Interviewer: The target is a bacterial DNA polymerase beta domain-containing protein: MNEFGLSNTVMTKLETVFRRHPEVESVQIYGSRAMGSYREGSDIDLVLKGDISIHQLSDIIDEIDELLLPYMFDISVYDHIENTGLLEHIHRVGKQFLPTEHTSSISANH

The starting nanobody, numbered sequentially along its chain, is: DVQLVESGGGLVQPGGSLRLSCAASESSFSSYDMAWYRQGPGEQRELVAVITRYDITHYADSVKGRFTISRDNAKNMVYLLMSNLRPEDTAVYYCNRIKGTPWGQGTQVTVSS

Folding the sequences together gives this model.
Amino acid sequence: MNEFGLSNTVMTKLETVFRRHPEVESVQIYGSRAMGSYREGSDIDLVLKGDISIHQLSDIIDEIDELLLPYMFDISVYDHIENTGLLEHIHRVGKQFLPTEHTSSISANH
Amino acid sequence: DVQLVESGGGLVQPGGSLRLSCAASESSFSSYDMAWYRQGPGEQRELVAVITRYDITHYADSVKGRFTISRDNAKNMVYLLMSNLRPEDTAVYYCNRIKGTPWGQGTQVTVSS
């Protein structure tokens, strides 16, 4: 179990879905699982960063549903969020959900 | 098992507006991301708009700025406000969960002068 209360098997399945979607530059988790206040049945609240079309979002939602995991997922695209309270929450408690490969190369070039 | 009843379609001139309604019988409606789809003559059904259970909205590029999706969880309703309608918006419009089944009958929107 990781800090979000998710097994390595669950995390590996989710990583496999997102690996198929290079338009997703990063994935953050927020809500109770990011805060450590979750229960067994708590939702998995994910926000996706990148230039992501509505069709790509729909595909991601469907591919995650097909994993048949015993969790409810809330998946949204960061750039489409207008609610300032939600944005403030994400900024305050949001955590990297999946490893990223790209940030180290940017810092090395400057 | 869910029933979906779309309504509010009709014949409208270019530049006009319509408001579509979707009534869902599902008791756990508030737990789903909802969407509007459309199918034009001879075309595949395409996703038009999404509203998450937290009211976050997403739109296809072809309708962005013209269409507004909304929901009322107390009434198990989803709405699509369509403005500045164009002939290419002519289609049967359906609501559902993201990639859900079964489909309702849909509601016909015809944009013609």

Designer: All structures and outcomes here are computed predictions, without experimental testing.

Interviewer: The first round is Ile56→Leu in the binder's CDR2, where isoleucine touches target Ser76, Ile81 and Leu86. What happens?

Designer: Predicted binding is reduced. Leucine keeps only target Leu86, so its different branching probably fits this patch less well.

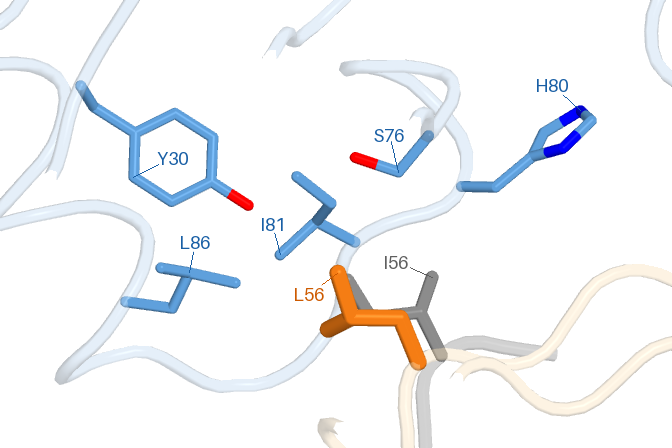
Ile56→Leu near target Ser76, Ile81 and Leu86, with the old side chain gray, the new one orange and target residues blue. Here and below, any dashes link polar atoms that lie close in one sampled model; the text goes by what most predictions agree on, which may be fewer bonds.

Interviewer: And His58→Ile? This CDR2 histidine lies against target Ile54, Leu57, Ser76, Val77 and His80, hydrogen-bonding to that valine's backbone.

Designer: It ranks far worse, and the model cannot place the binder reliably. Isoleucine lacks both the flat ring and its hydrogen-bonding nitrogens, which may be why.

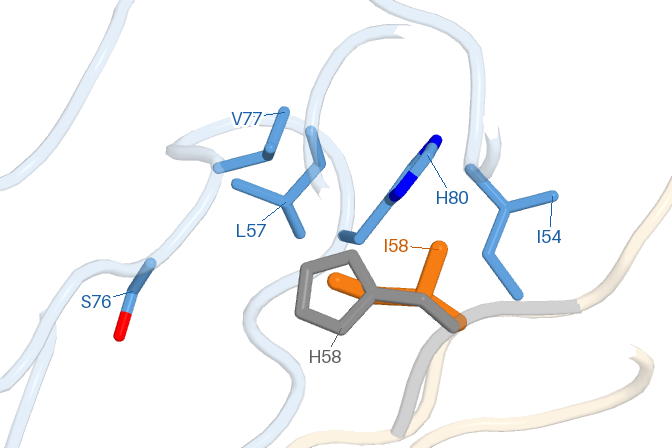
His58→Ile with target Leu57, Val77 and His80.

Interviewer: What about Arg53→Thr with Ile56→Leu? The CDR2 arginine forms a salt bridge with target Asp43, touches target Met72 and hydrogen-bonds to target Phe73's backbone.

Designer: The pair scores far below the baseline, with no dependable binding geometry. The leucine alone costs less, suggesting that losing arginine's charge and reach adds damage.

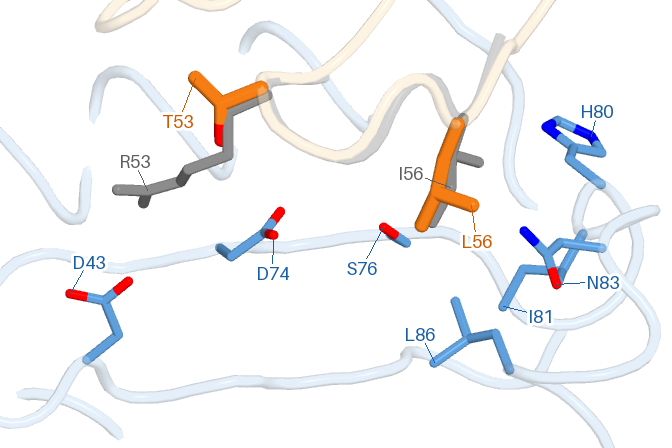
Arg53→Thr and Ile56→Leu with target Asp43, Ser76 and Leu86.

Interviewer: Tyr54→Arg replaces a CDR2 tyrosine that hydrogen-bonds to target Asp43 and rests on target Asp74. How does it fare?

Designer: Predicted binding is improved, making this the baseline. Arginine forms salt bridges with target Asp45 and Asp74, so positive charge appears to suit this acidic cluster.

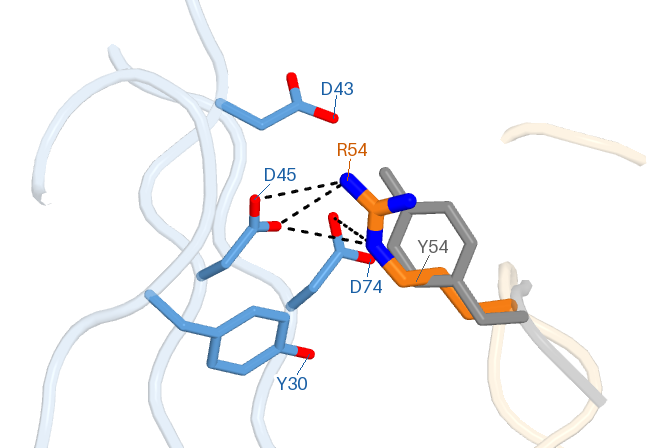
Tyr54→Arg with target Asp43, Asp45 and Asp74.

Interviewer: Suppose Arg54→Tyr replaces that bridging arginine, while Thr57→Lys changes a residue that grazes target His80?

Designer: That ranks worse. Tyrosine touches target Asp45 and Asp74 without pairing charges, while lysine stays peripheral. The lost salt bridges are the likelier cause, though lysine may contribute.

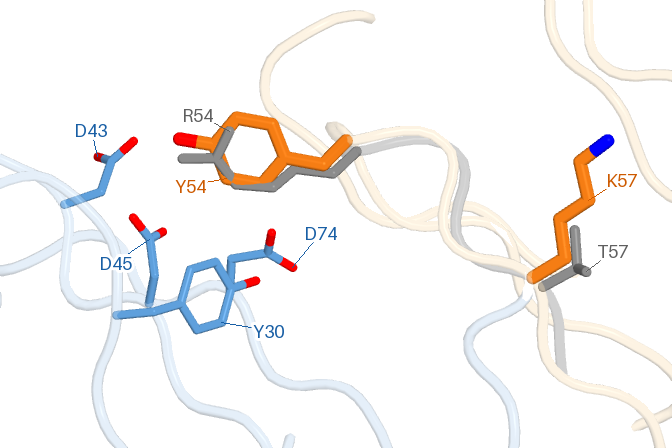
Arg54→Tyr and Thr57→Lys with target Asp45 and Asp74.

Interviewer: How about Asp33→Asn with His58→Phe? The CDR1 aspartate hardly reaches target Ile61; the histidine contacts target Ile54, Leu57, Ser76, Val77 and His80.

Designer: The design underperforms in silico. Phenylalanine gains target Ile75 but loses target Ser76, Val77 and His80, and binder Ile56 leaves target Ser76 and Leu86. A nonpolar ring may seat the loop differently, but neither replacement is isolated.

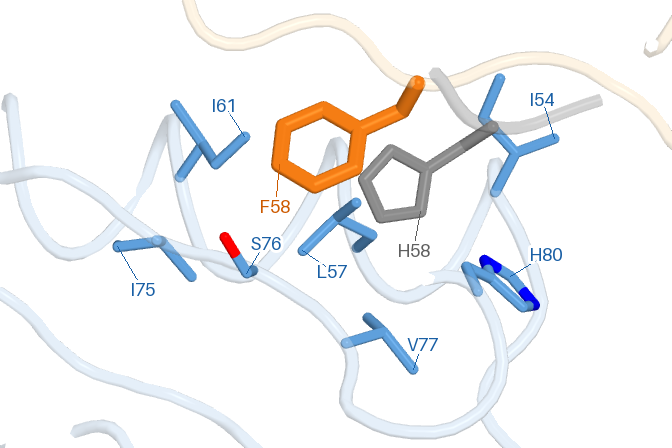
His58→Phe with target Ile54, Leu57 and Ile75.

Interviewer: Ser31→Gly and Asp33→Pro change CDR1 residues that only brush target Met72 and Ile61, respectively. The result?

Designer: It ranks better, and both join the baseline. Their own contacts stay marginal, but binder Thr52 gains a hydrogen bond to target Asp74, and binder Arg53 a backbone hydrogen bond with it. Binder Arg54 loses its salt bridge there, and binder Lys99 leaves target Asp62. Removing negative charge near an acidic surface, or reshaping the loop, might explain the gain.

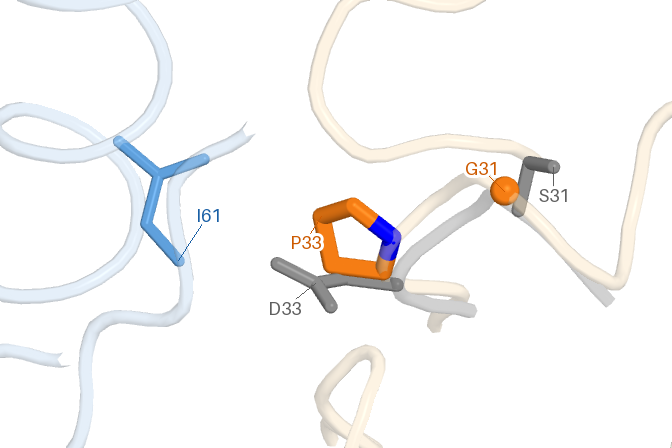
Ser31→Gly and Asp33→Pro with target Ile61.

Interviewer: What of Thr52→Ala with Arg53→Lys? Both old residues bond with target Asp74, and the arginine also engages target Asp43 and Met72.

Designer: Predicted binding is sharply reduced. Lysine still bridges to target Asp43, but both hydrogen bonds with target Asp74 disappear, as does binder His58's with target Val77. Charge alone seems insufficient to hold this network.

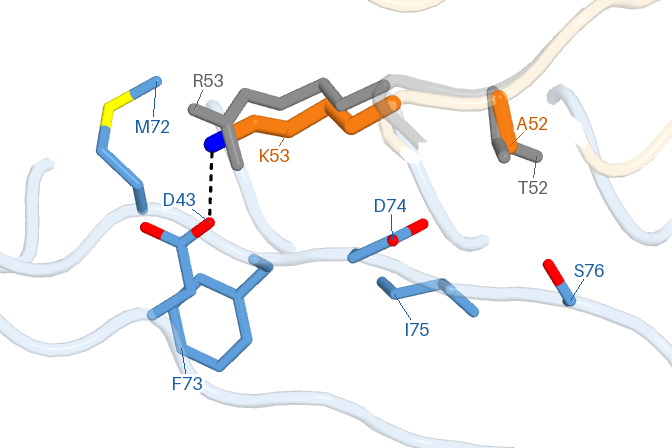
Thr52→Ala and Arg53→Lys with target Asp43, Met72 and Asp74.

Interviewer: And Pro33→Val with Ile56→Val? The proline skims target Ile61, and the isoleucine now rests on target Ser76 and Leu86.

Designer: This scores below the baseline. Binder Val33 meets target Ile61, while binder Val56 trades target Leu86 for target Ile81. Binder Thr52 and Arg53 lose their bonds with target Asp74, which perhaps outweighs new polar contacts elsewhere.

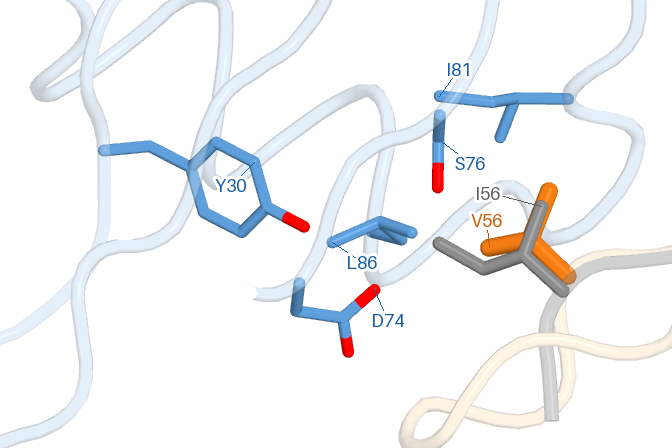
Ile56→Val with target Ser76, Ile81 and Leu86.

Interviewer: How do Arg54→Tyr and Thr57→Lys fare on this baseline? The arginine engages target Asp45 and Asp74; the threonine hardly meets target His80.

Designer: They rank far worse. Tyrosine hydrogen-bonds to target Asp43 but cannot form the salt bridge with target Asp45, and lysine remains marginal. Positive charge probably needs to sit beside the aspartates.

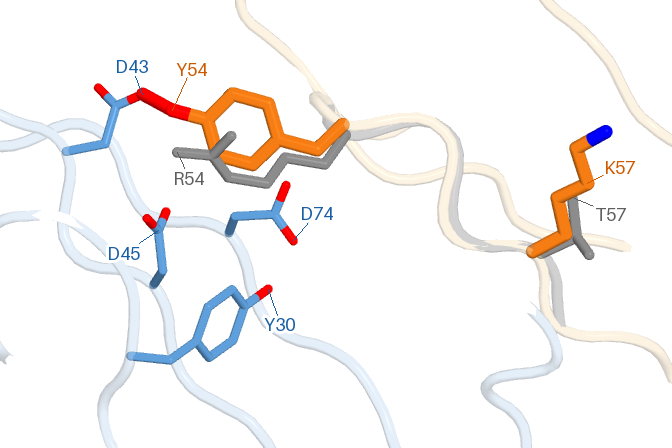
Arg54→Tyr and Thr57→Lys with target Asp43, Asp45 and Asp74.

Interviewer: Next come Ile56→Trp and Thr57→Pro, replacing the isoleucine on target Ser76 and Leu86 and the threonine near target His80.

Designer: The pair outperforms the baseline in silico, and both are carried forward. Tryptophan lies against target Asn83 and Leu86, while proline makes little contact. The broad ring may cover this patch better, and proline may stiffen the loop; their contributions cannot be separated.

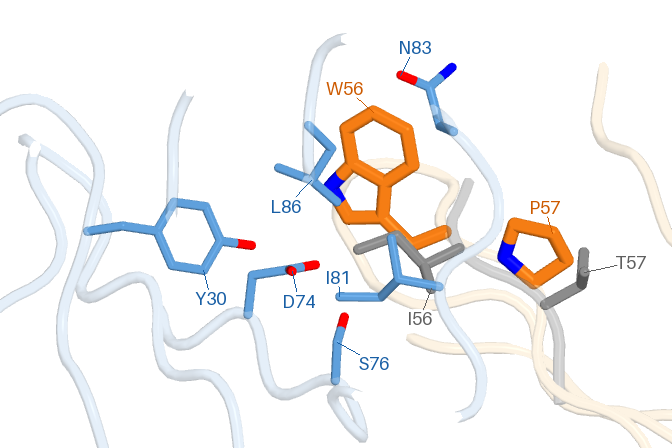
Ile56→Trp and Thr57→Pro with target Asn83 and Leu86.

Interviewer: What does Arg53→Phe do alone? The arginine pairs with target Asp43, touches target Met72 and shares a backbone hydrogen bond with target Asp74.

Designer: The design is less likely to bind, by the model. Only the backbone bond survives, suggesting that arginine's long, charged side chain matters.

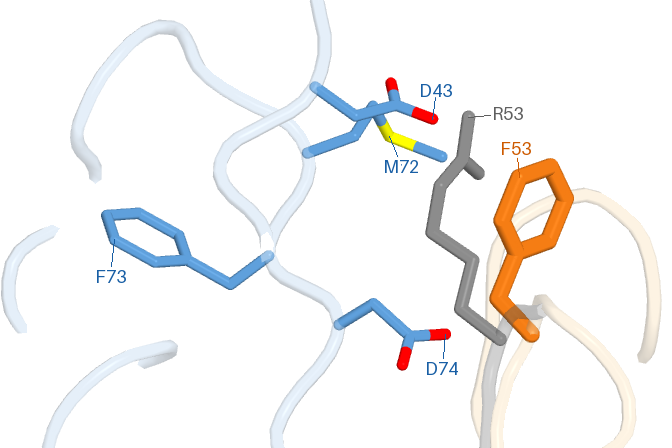
Arg53→Phe with target Asp43, Met72 and Asp74.

Interviewer: Consider Thr52→Met with Lys99→Ser. The threonine hydrogen-bonds to target Asp74, and the CDR3 lysine leans on target Asp62.

Designer: Predicted binding is greatly reduced. Methionine exchanges that bond for contact with target Leu57, Ile61 and Ile75, and serine hydrogen-bonds to target Asp62. Binder Arg54 also loses its backbone bond with target Asp74. Added bulk may displace CDR2, and losing lysine's charge could hurt too.

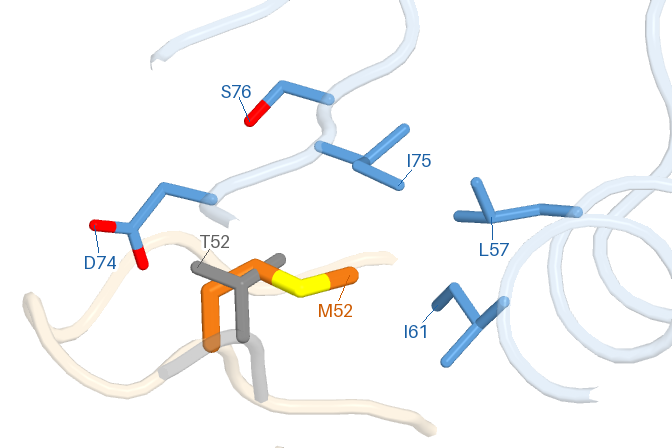
Thr52→Met with target Leu57, Ile61, Asp74 and Ile75.

Interviewer: And Tyr59→Leu, where the binder's tyrosine just grazes target Ile54 and His80?

Designer: Predicted binding is essentially unchanged, and the baseline keeps tyrosine. Leucine is equally peripheral, which probably explains the tolerance.

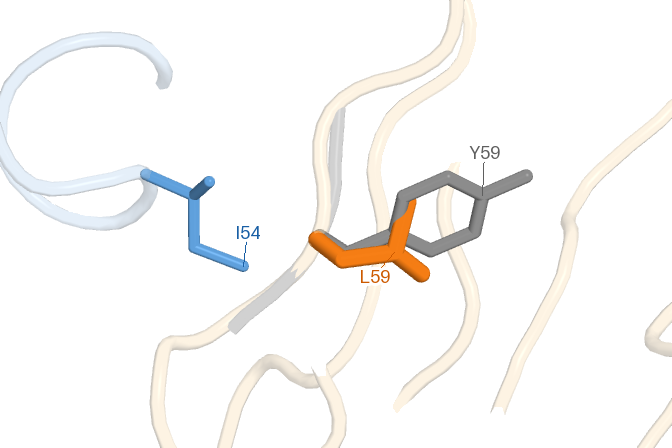
Tyr59→Leu with target Ile54.

Interviewer: What if Tyr59→Ser at that edge accompanies Thr52→Ser, replacing the threonine bonded to target Asp74?

Designer: It ranks worse. Binder Ser52 keeps the hydrogen bond and binder Ser59 stays marginal, so the contacts don't explain the drop.

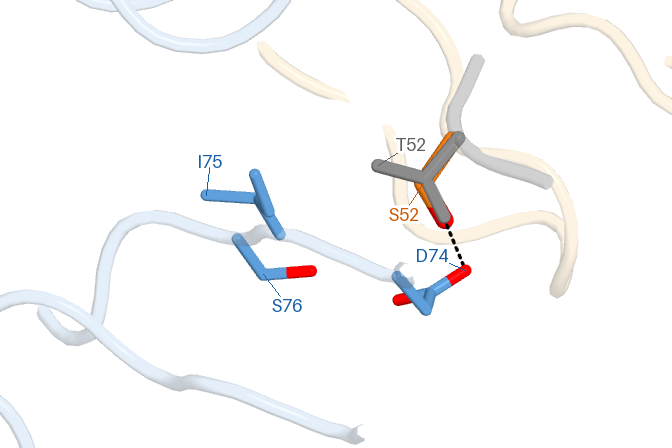
Thr52→Ser with target Asp74, Ile75 and Ser76.

Interviewer: How about Pro33→Lys with Arg53→Lys? The proline now sits against target Ile61, while the arginine contacts target Asp43, Met72 and Asp74.

Designer: That scores far below the baseline. The lysines form salt bridges with target Asp62 and Asp43, respectively, but contact with target Met72 goes. Binder Ile98 loses target Ser58 and Ile61, and binder His58 its bond to target Val77. Binder Lys33 may crowd out CDR3, though both poorly ranked designs containing Arg53→Lys leave that replacement suspect too.

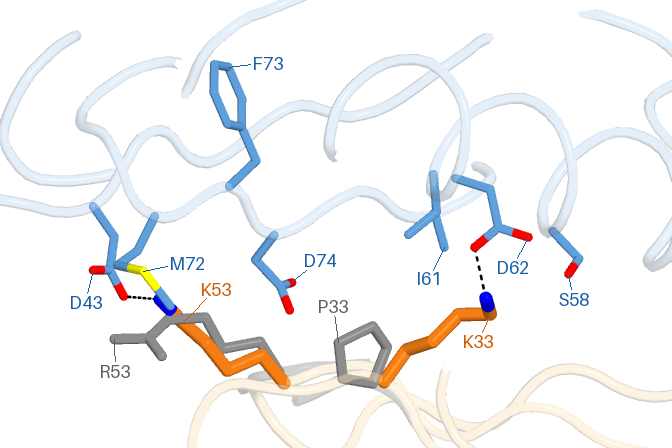
Pro33→Lys and Arg53→Lys with target Asp43, Ile61 and Asp62.

Interviewer: In CDR3, what follows from Ile98→Leu and Lys99→Asn? The isoleucine touches target Ser58 and Ile61, and the lysine target Asp62.

Designer: They underperform in silico. Leucine keeps the same partners, while asparagine retains target Asp62 and hydrogen-bonds to target Ser58. Lost charge beside this acidic helix, or leucine's different shape, may be responsible.

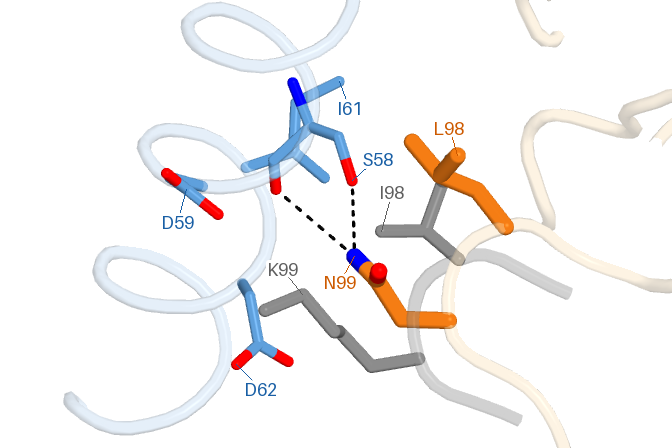
Ile98→Leu and Lys99→Asn with target Ser58, Ile61 and Asp62.

Interviewer: And Arg53→Gly with His58→Arg? The old arginine engages target Asp43, Met72 and Asp74; the histidine, target Leu57, Ser76, Val77 and His80.

Designer: The design is far less likely to bind, by the model, and no trustworthy arrangement emerges. Glycine cannot form the salt bridge, and arginine may fit the histidine's site poorly; either could be decisive.

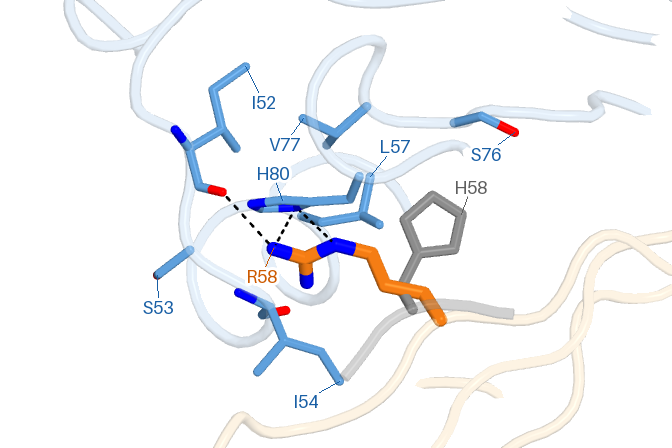
His58→Arg with target Leu57, Val77 and His80.

Interviewer: Which design comes out best overall?

Designer: The one carrying Ser31→Gly, Asp33→Pro, Tyr54→Arg, Ile56→Trp and Thr57→Pro. It ranks far better than the start, with a confidently predicted interface: DVQLVESGGGLVQPGGSLRLSCAASESSFSGYPMAWYRQGPGEQRELVAVITRRDWPHYADSVKGRFTISRDNAKNMVYLLMSNLRPEDTAVYYCNRIKGTPWGQGTQVTVSS

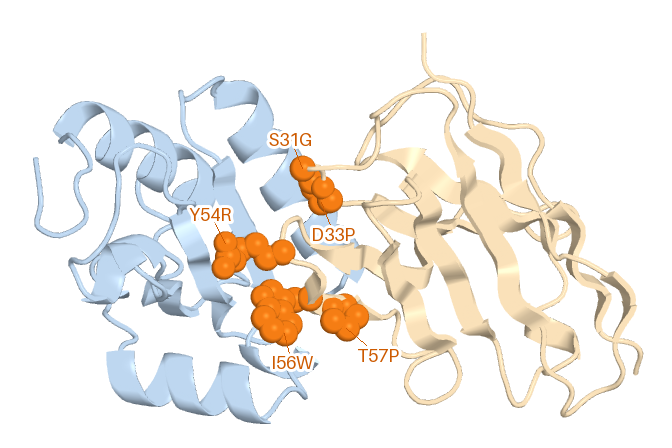
The final complex, with the target pale blue, the binder pale orange and side chains that differ from the start as orange spheres.

Interviewer: What does this target want from a binder?

Designer: The predictions favor an interface carried by CDR2. Arginines at binder positions 53 and 54 face the acidic cluster of target Asp43, Asp45 and Asp74, with small, polar binder Thr52 hydrogen-bonding alongside. Binder His58 offers a polar ring that fits against the target's strand and bonds to its backbone at Val77.

Around that core, they favor binder Trp56 paired with Pro57, its broad ring covering target Asn83 and Leu86, and binder Gly31 paired with Pro33. Nonpolar binder Leu47, Val50 and Ile98 meet the target's helix, with binder Lys99 beside target Asp62.

They argue against replacing either arginine or the histidine, and against leucine at binder position 56. Changes at binder position 52, lysine at 33 and neutral residues at 99 also look unfavorable, though they appear only in paired replacements. Extra contacts are not enough when they come at the expense of the CDR2 network.